Nanobody design against a hydrogenase expression/formation protein

The target, a hydrogenase expression/formation protein from Pseudomonadota: MNADTPSPSLRRLLQMPGIAALGQDDVEGFTAHGLTALFFTGNPTRYPEIDDLAVVLPELLKEFPDKFRVGVIDPDVERKLAVRFKVSVRPTLLFLRDGAVVLSLPRMRDWAVYIEEINKILSPERAA

The starting nanobody, numbered sequentially along its chain: QVQLVESGGGLVQAGGSLRLSCAASGRTSDIAMYGWFRQAPGKEREFVAVVFLASGRTDYAHSVKGRFTISRDNAKNTVYLQMNSLKPEDTAVYYCAVISIDESGHEEDYWGQGTQVTVSS

Backbone model:
């Protein structure tokens, strides 16, 4: 299996401005401040829903402009980071606020679920 | 380049059914997803249904879930929207859309011309 070759959908995502490609040493600094989302990709040949989320994620960013930053986990270190963050399912979109996990969305979800869950973590009542 | 042609719209009484088709032609091998959207007079265009080609997963707007079904025929490069239990509020122009992503990661979005669906009471 050629796990080192990104799918077309992942290749598109990684070429977009504002999307960070993260190695293991990048993640702590990336997630330390503000709201960030980590995209755990795994092997899209085995888990084709990874490509579904890769197609959808830019649309989510458009829906929440300037509300969070996105990092895609480098495939070379993805398994190690998944153990660290206790991510057992791919794809997973993991949100952290100031370095602490605040939302985990394993598997591909319906659009409405992403909208509802992200709105919940953006609510001022939760921040107080 | 992808061309999309919708068909199957028309006038139908409430409670009836219609099946919309969207035939894709051109460079169809790069299509990553098909979607159906609709726009009623004086309203913004809204999402109706999507199918993702990588997984086969579908998703629906809450207003149509259980009544509408998106499906595809890969051999014909055609996607369908089966619309059952139609209501007057389903009256709109229905648009087919695709996201195409080539091997280099270059994306293009394509839209059809739209097909009118009118549901009378």
């Amino acid at each position: 299996m050629n796990a080192d070759t990104p799918s077309p959908s992942l290749r598109r995502l990684l070429q977009m401005p504002g999307i960070a490609a993260l190695g293991q040493d990048d993640v702590e600094g990336f997630t330390a401040h503000g709201l960030t989302a980590l995209f755990f990709t795994g092997n899209p040949t085995r888990y084709p829903e990874i490509d579904d989320l890769a197609v959808v994620l830019p649309e989510l960013l458009k829906e929440f402009p300037d509300k969070f930053r996105v990092g895609v986990i480098d495939p070379d270190v993805e398994r190690k980071l998944a153990v660290r963050f206790k991510v057992s399912v791919r794809p997973t979109l993991l949100f952290l606020r100031d370095g602490a996990v605040v939302l985990s969305l394993p598997r591909m979800r319906d659009w409405a679920v992403y909208i509802e869950e992200i709105n919940k973590i953006l609510s001022p009542e939760r921040a107080a | 380049q992808v061309q999309l042609v919708e068909s199957g719209g028309g006038l139908v009484q409430a409670g009836g059914s219609l099946r919309l088709s969207c035939a894709a032609s051109g460079r169809t091998s790069d299509i990553a997803m098909y979607g159906w959207f609709r726009q009623a007079p004086g309203k913004e265009r809204e999402f109706v249904a999507v199918v993702f080609l990588a997984s086969g997963r579908t998703d629906y707007a809450h207003s149509v879930k259980g009544r509408f079904t998106i499906s595809r025929d890969n051999a014909k490069n055609t996607v369908y929207l089966q619309m059952n239990s139609l209501k007057p509020e389903d009256t709109a122009v229905y648009y087919c859309a695709v996201i195409s992503i080539d091997e280099s990661g270059h994306e293009e979005d394509y839209w059809g011309q739209g097909t009118q669906v009118t549901v009378s009471s």

All structures are predicted, and every verdict on binding is computed from their interfaces rather than measured.

What does F52L+A54I do to the starting nanobody? In CDR2, F52 rests against the target's D52, V56 and M108, while A54 grazes its P48, D51 and D52. The mutant is predicted to bind far worse. No reliable pose emerges; leucine may underfill the ring's space, or isoleucine may crowd the target.

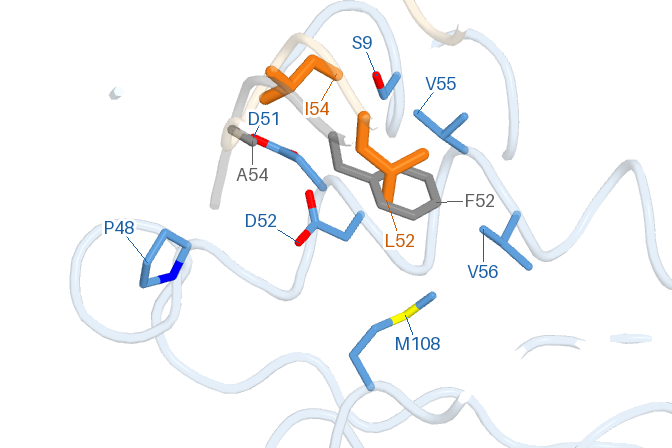
F52L+A54I near the target's D52, V56 and M108, with old side chains gray, new ones orange and target residues blue. Each close-up shows one of several predicted models, with close polar atoms joined by dashes; the text counts only contacts that most of the models share.

How does E103P+D109K in CDR3 fare? The backbone of E103 hydrogen-bonds to the target's R11, and D109 has no steady partner. This mutant is a better predicted binder and becomes the running best. P103 keeps the backbone bond, K109 forms a salt bridge with the target's E59 despite its nearby K62, and the nanobody's H62 meets target A112. The new charge pair may help, as may a stiffer loop.

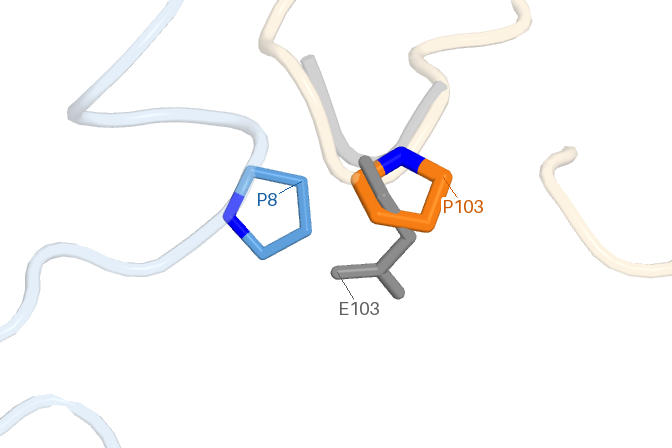
E103P beside the target's P8.

What about S104E? This CDR3 serine bonds to the target's Q15 through its backbone. The replacement is predicted to be tolerated, without gain, and is not kept. Glutamate makes the same bond, so the side chain probably matters little.

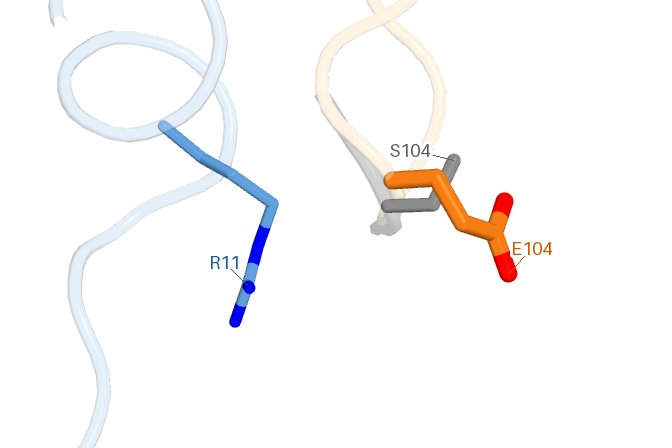
S104E beside the target's R11.

What follows from R57L+D59F in CDR2? R57 forms salt bridges with the target's E49 and D110, lies along its M108 and R109, and bonds to the M108 backbone. D59 sits against target D110, despite their like charges, and bonds to the backbone of target W111. The pair is expected to reduce affinity sharply. The model finds no dependable pose, perhaps because neither hydrophobic side chain can make those polar contacts.

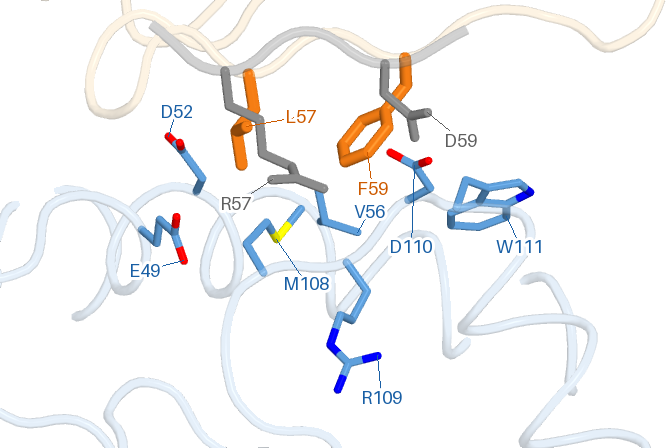
R57L+D59F with the target's E49, M108, R109, D110 and W111.

And R57Y alone? It exchanges the arginine that bridges the target's E49 and D110 for an aromatic ring. The mutant is predicted to bind better and takes over as the running best. Y57 lies against target residues M108 to D110 and hydrogen-bonds to both the side chain and backbone of D110. The nanobody's A54 and S55 gain backbone bonds to target D52, while its H62 leaves target A112. Tyrosine likely suits this loop by combining broad packing with hydrogen bonding, and it puts no positive charge beside target R109.

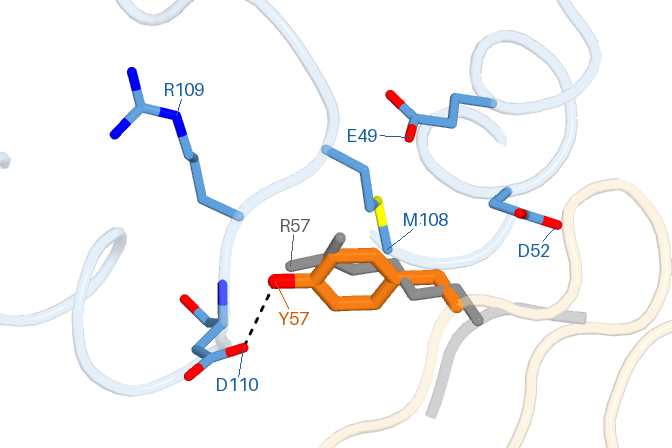
R57Y among the target's E49, M108, R109 and D110.

Does H106R+E108D make a difference? Neither CDR3 residue has a steady hold on the target. Predicted binding is about the same, and the running best stands. The new side chains find no lasting partners either, which probably explains it.

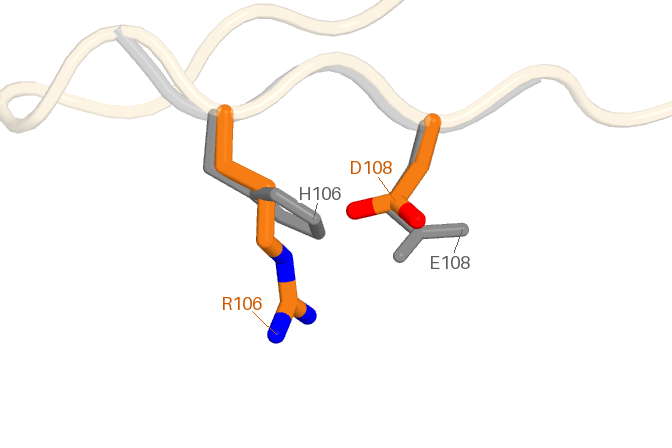
H106R+E108D, with no target residue close enough to draw.

What happens with A54P+S55R? In CDR2, A54 touches the target's P48, S55 touches its P48 and E49, and both hydrogen-bond to its D52. The mutant is a far poorer predicted binder. It has no trustworthy pose: proline may distort this close-fitting turn, or arginine may be too bulky for it.

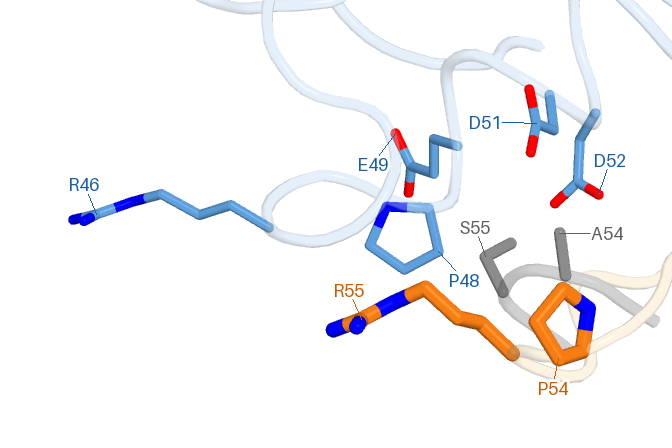
A54P+S55R overlaid on the earlier pose, near the target's P48, E49 and D52.

How does Y57P+I101S compare? Y57 lies on the target's M108 to D110 loop, and I101 in CDR3 leans on its helical P8, S9 and R12. The combination is predicted to be severely damaging. No convincing complex forms. Both contact patches lose bulk, and proline may also disturb CDR2, but the effects cannot be separated.

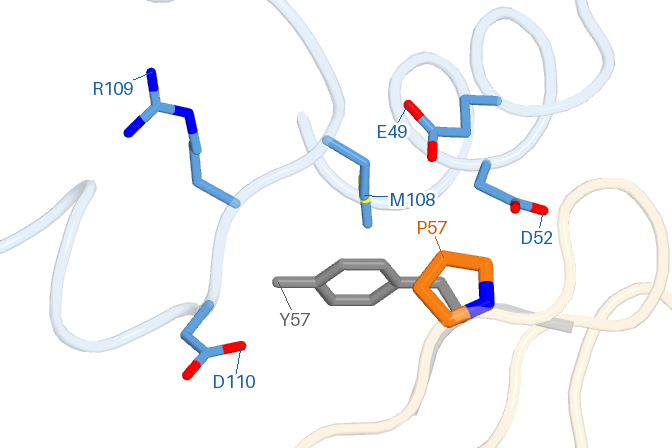
Y57P overlaid on the earlier pose, near the target's M108, R109 and D110.

What comes of T58N+D59T? T58 only brushes the target's D110, while D59 presses against it and bonds to the backbone of target W111. The mutant is predicted to bind much worse. N58 has no steady contact, T59 bonds to target D110 instead of W111, and the nanobody's A54 loses its bond to target D52. Removing the like-charge pairing apparently fails to make up for a looser CDR2.

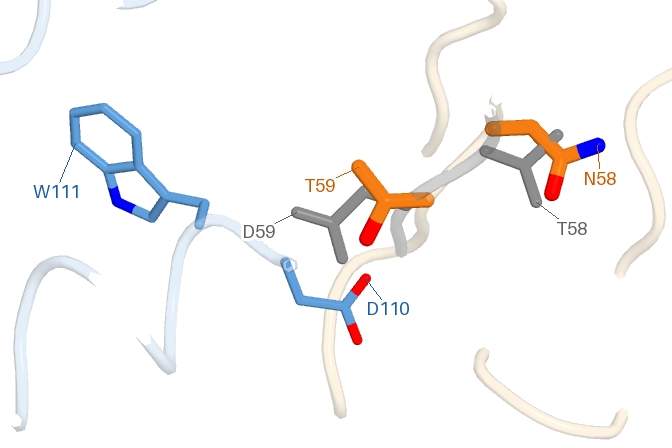
T58N+D59T beside the target's D110 and W111.

Where does G105A+E108D lead? In CDR3, G105 skims the target's P8, R11, R12 and Q15, and E108 has no steady partner. The pair is expected to enhance affinity and is carried forward. A105 makes no lasting contact, but D108 forms a salt bridge with target R12, though close to target E59, and the nanobody's I99 settles on target V55 and E59. Its P103 and S104 lose their backbone bonds, and its E107 stops packing on target R12. Since E108D made no contact alongside H106R, alanine may reshape the loop and bring the aspartate into reach.

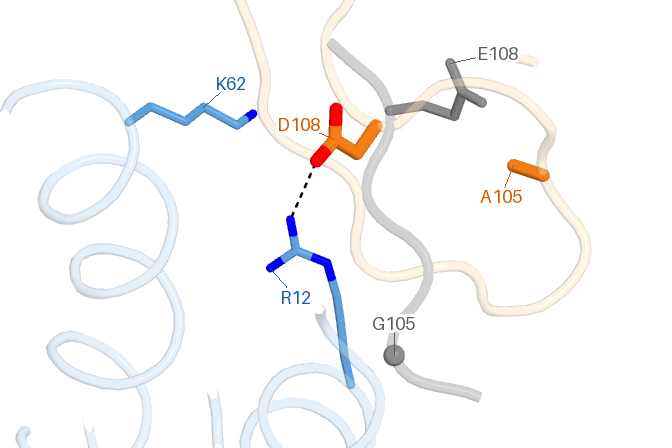
G105A+E108D near the target's R12 and K62, with the old binder overlaid on the new pose.

What is the effect of I101N? The isoleucine nestles against the target's P8, S9 and R12. Expected affinity hardly moves, and isoleucine stays. N101 still touches P8 and S9 and adds a hydrogen bond to S9, while the nanobody's D108 packs against target R12 and its S55 loses a backbone bond to target D52. Gains and losses seem to balance.

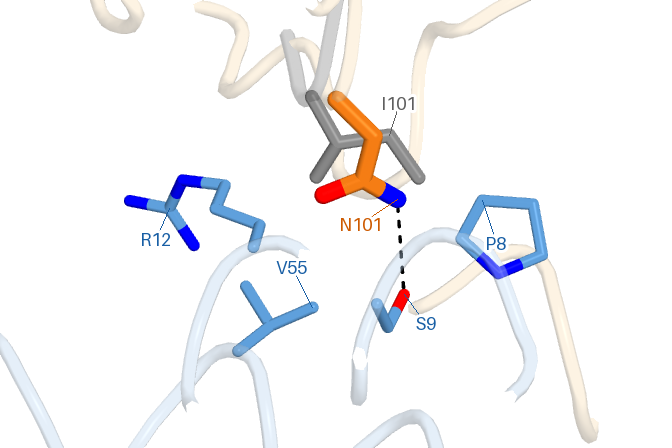
I101N with the target's P8, S9, R12 and V55.

What about F52R+L53F? F52 now covers the target's D52, V55, V56 and M108, while L53 only just reaches its D52. A far poorer predicted binder results. No reliable pose is found, plausibly because a charge is forced onto a largely hydrophobic patch, though the larger residue at 53 may contribute.

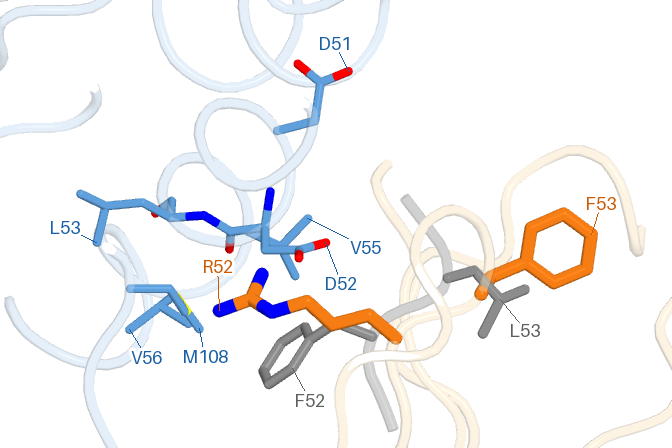
F52R+L53F overlaid on the earlier pose, near the target's D52, V55, V56 and M108.

How does D59N fare? The aspartate sits by the target's like-charged D110 and bonds to its W111 backbone. The replacement is expected to reduce affinity. N59 still touches D110 but loses the W111 bond; the nanobody's A54 and S55 lose their backbone bonds to target D52, though its A32 reaches target V55. Aspartate may seat CDR2 well enough to outweigh the repulsion.

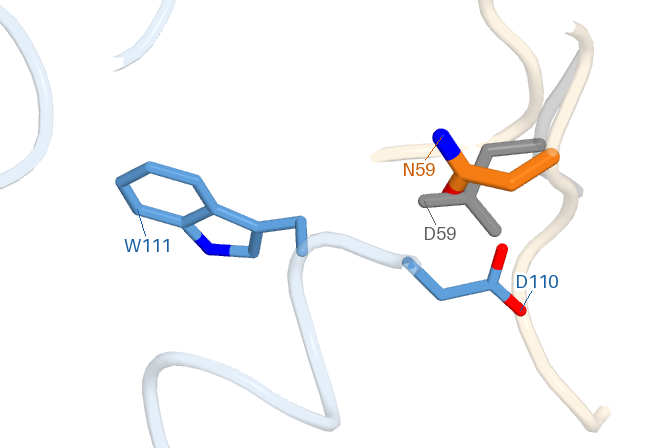
D59N beside the target's D110 and W111.

And Y57S? The tyrosine packs against the target's M108 and R109 and hydrogen-bonds to its D110. This mutant is predicted to bind worse. S57 merely grazes target D52, the nanobody's F52 slips off target V55, and its A54 loses target P48 and D52. Despite some new packing elsewhere, serine seems too short to stand in for the ring, hydroxyl or not.

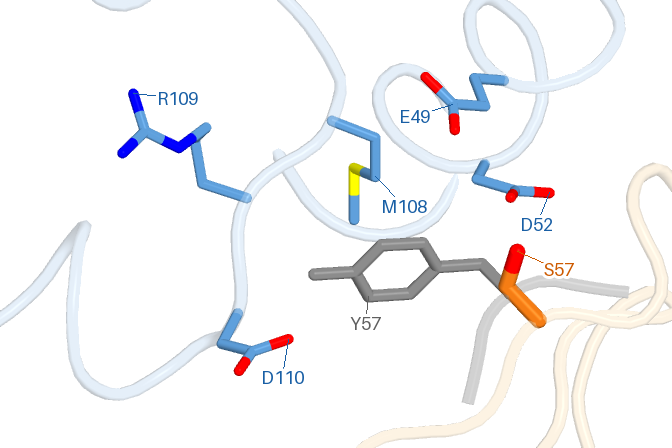
Y57S with the target's D52, M108, R109 and D110.

What does D59N+I101M do? D59 contacts the target's D110 and W111, and I101 its P8, S9 and R12. Together the replacements are predicted to be very damaging. N59 keeps the W111 bond this time, but M101 misses target P8, and the nanobody's A54 and S55 again lose their backbone bonds to target D52. The drop exceeds that for D59N alone, so methionine probably adds a cost.

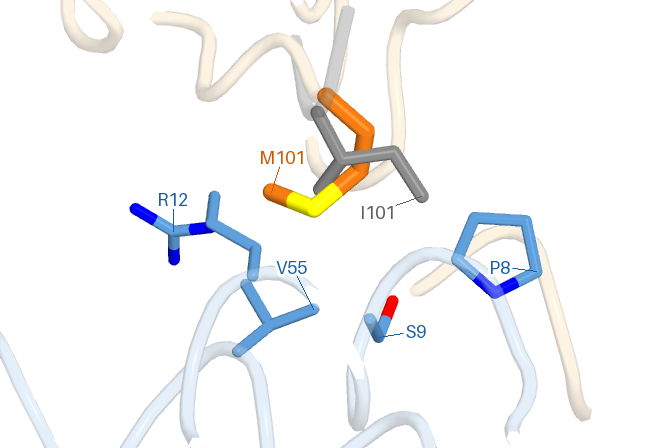
I101M with the target's P8, S9, R12 and V55.

How does Y57Q+D108S turn out? Y57 holds the target's M108 to D110 loop, and D108 forms a salt bridge with its R12. The mutant is a poorer predicted binder. Q57 bonds to target E49 instead, and S108 makes only a hydrogen bond to target R12. CDR3 gains backbone bonds to that arginine, but CDR2 loses those to target D52. Losing the ring, the charge or both could be responsible.

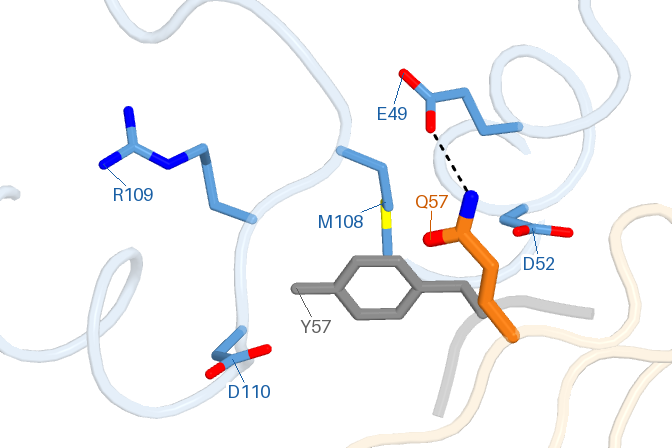
Y57Q among the target's E49, M108, R109 and D110.

The best design overall carries R57Y+E103P+G105A+E108D+D109K and is predicted to bind far better than the start, with a confidently modelled interface: QVQLVESGGGLVQAGGSLRLSCAASGRTSDIAMYGWFRQAPGKEREFVAVVFLASGYTDYAHSVKGRFTISRDNAKNTVYLQMNSLKPEDTAVYYCAVISIDPSAHEDKYWGQGTQVTVSS

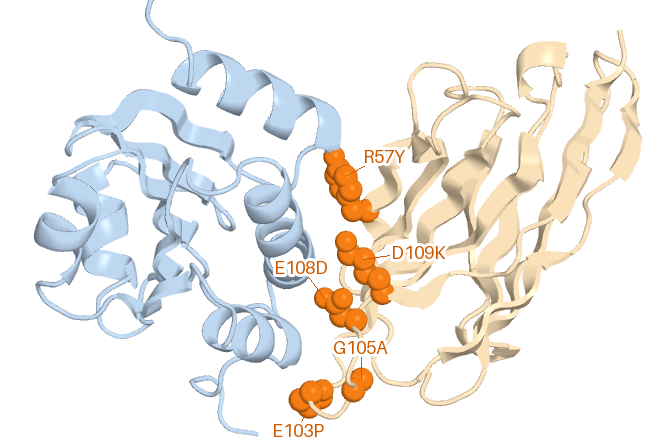
The final complex, target pale blue and nanobody pale orange, with the replaced side chains as orange spheres.

What does this target want from a binder? The predictions favor a closely seated CDR2, with F52 on the target's V55, V56 and M108, small A54 and S55 bonding to its D52, and Y57 supplying a ring and hydrogen bonds at its M108 to D110 loop. They also favor D59 by the target's W111 backbone, and framework K65 pairs with target D110 in the final model. In CDR3 they favor complementary charges, D108 for target R12 and K109 for target E59, although each arrived with a second replacement. I99 packs on target V55, and position 101 accepts isoleucine or asparagine against target P8 and S9. The predictions argue against shrinking residue 57 or neutralizing D59 and, on the evidence of paired replacements only, against losing the ring at 52 or putting proline or bulk into the turn at 54 and 55.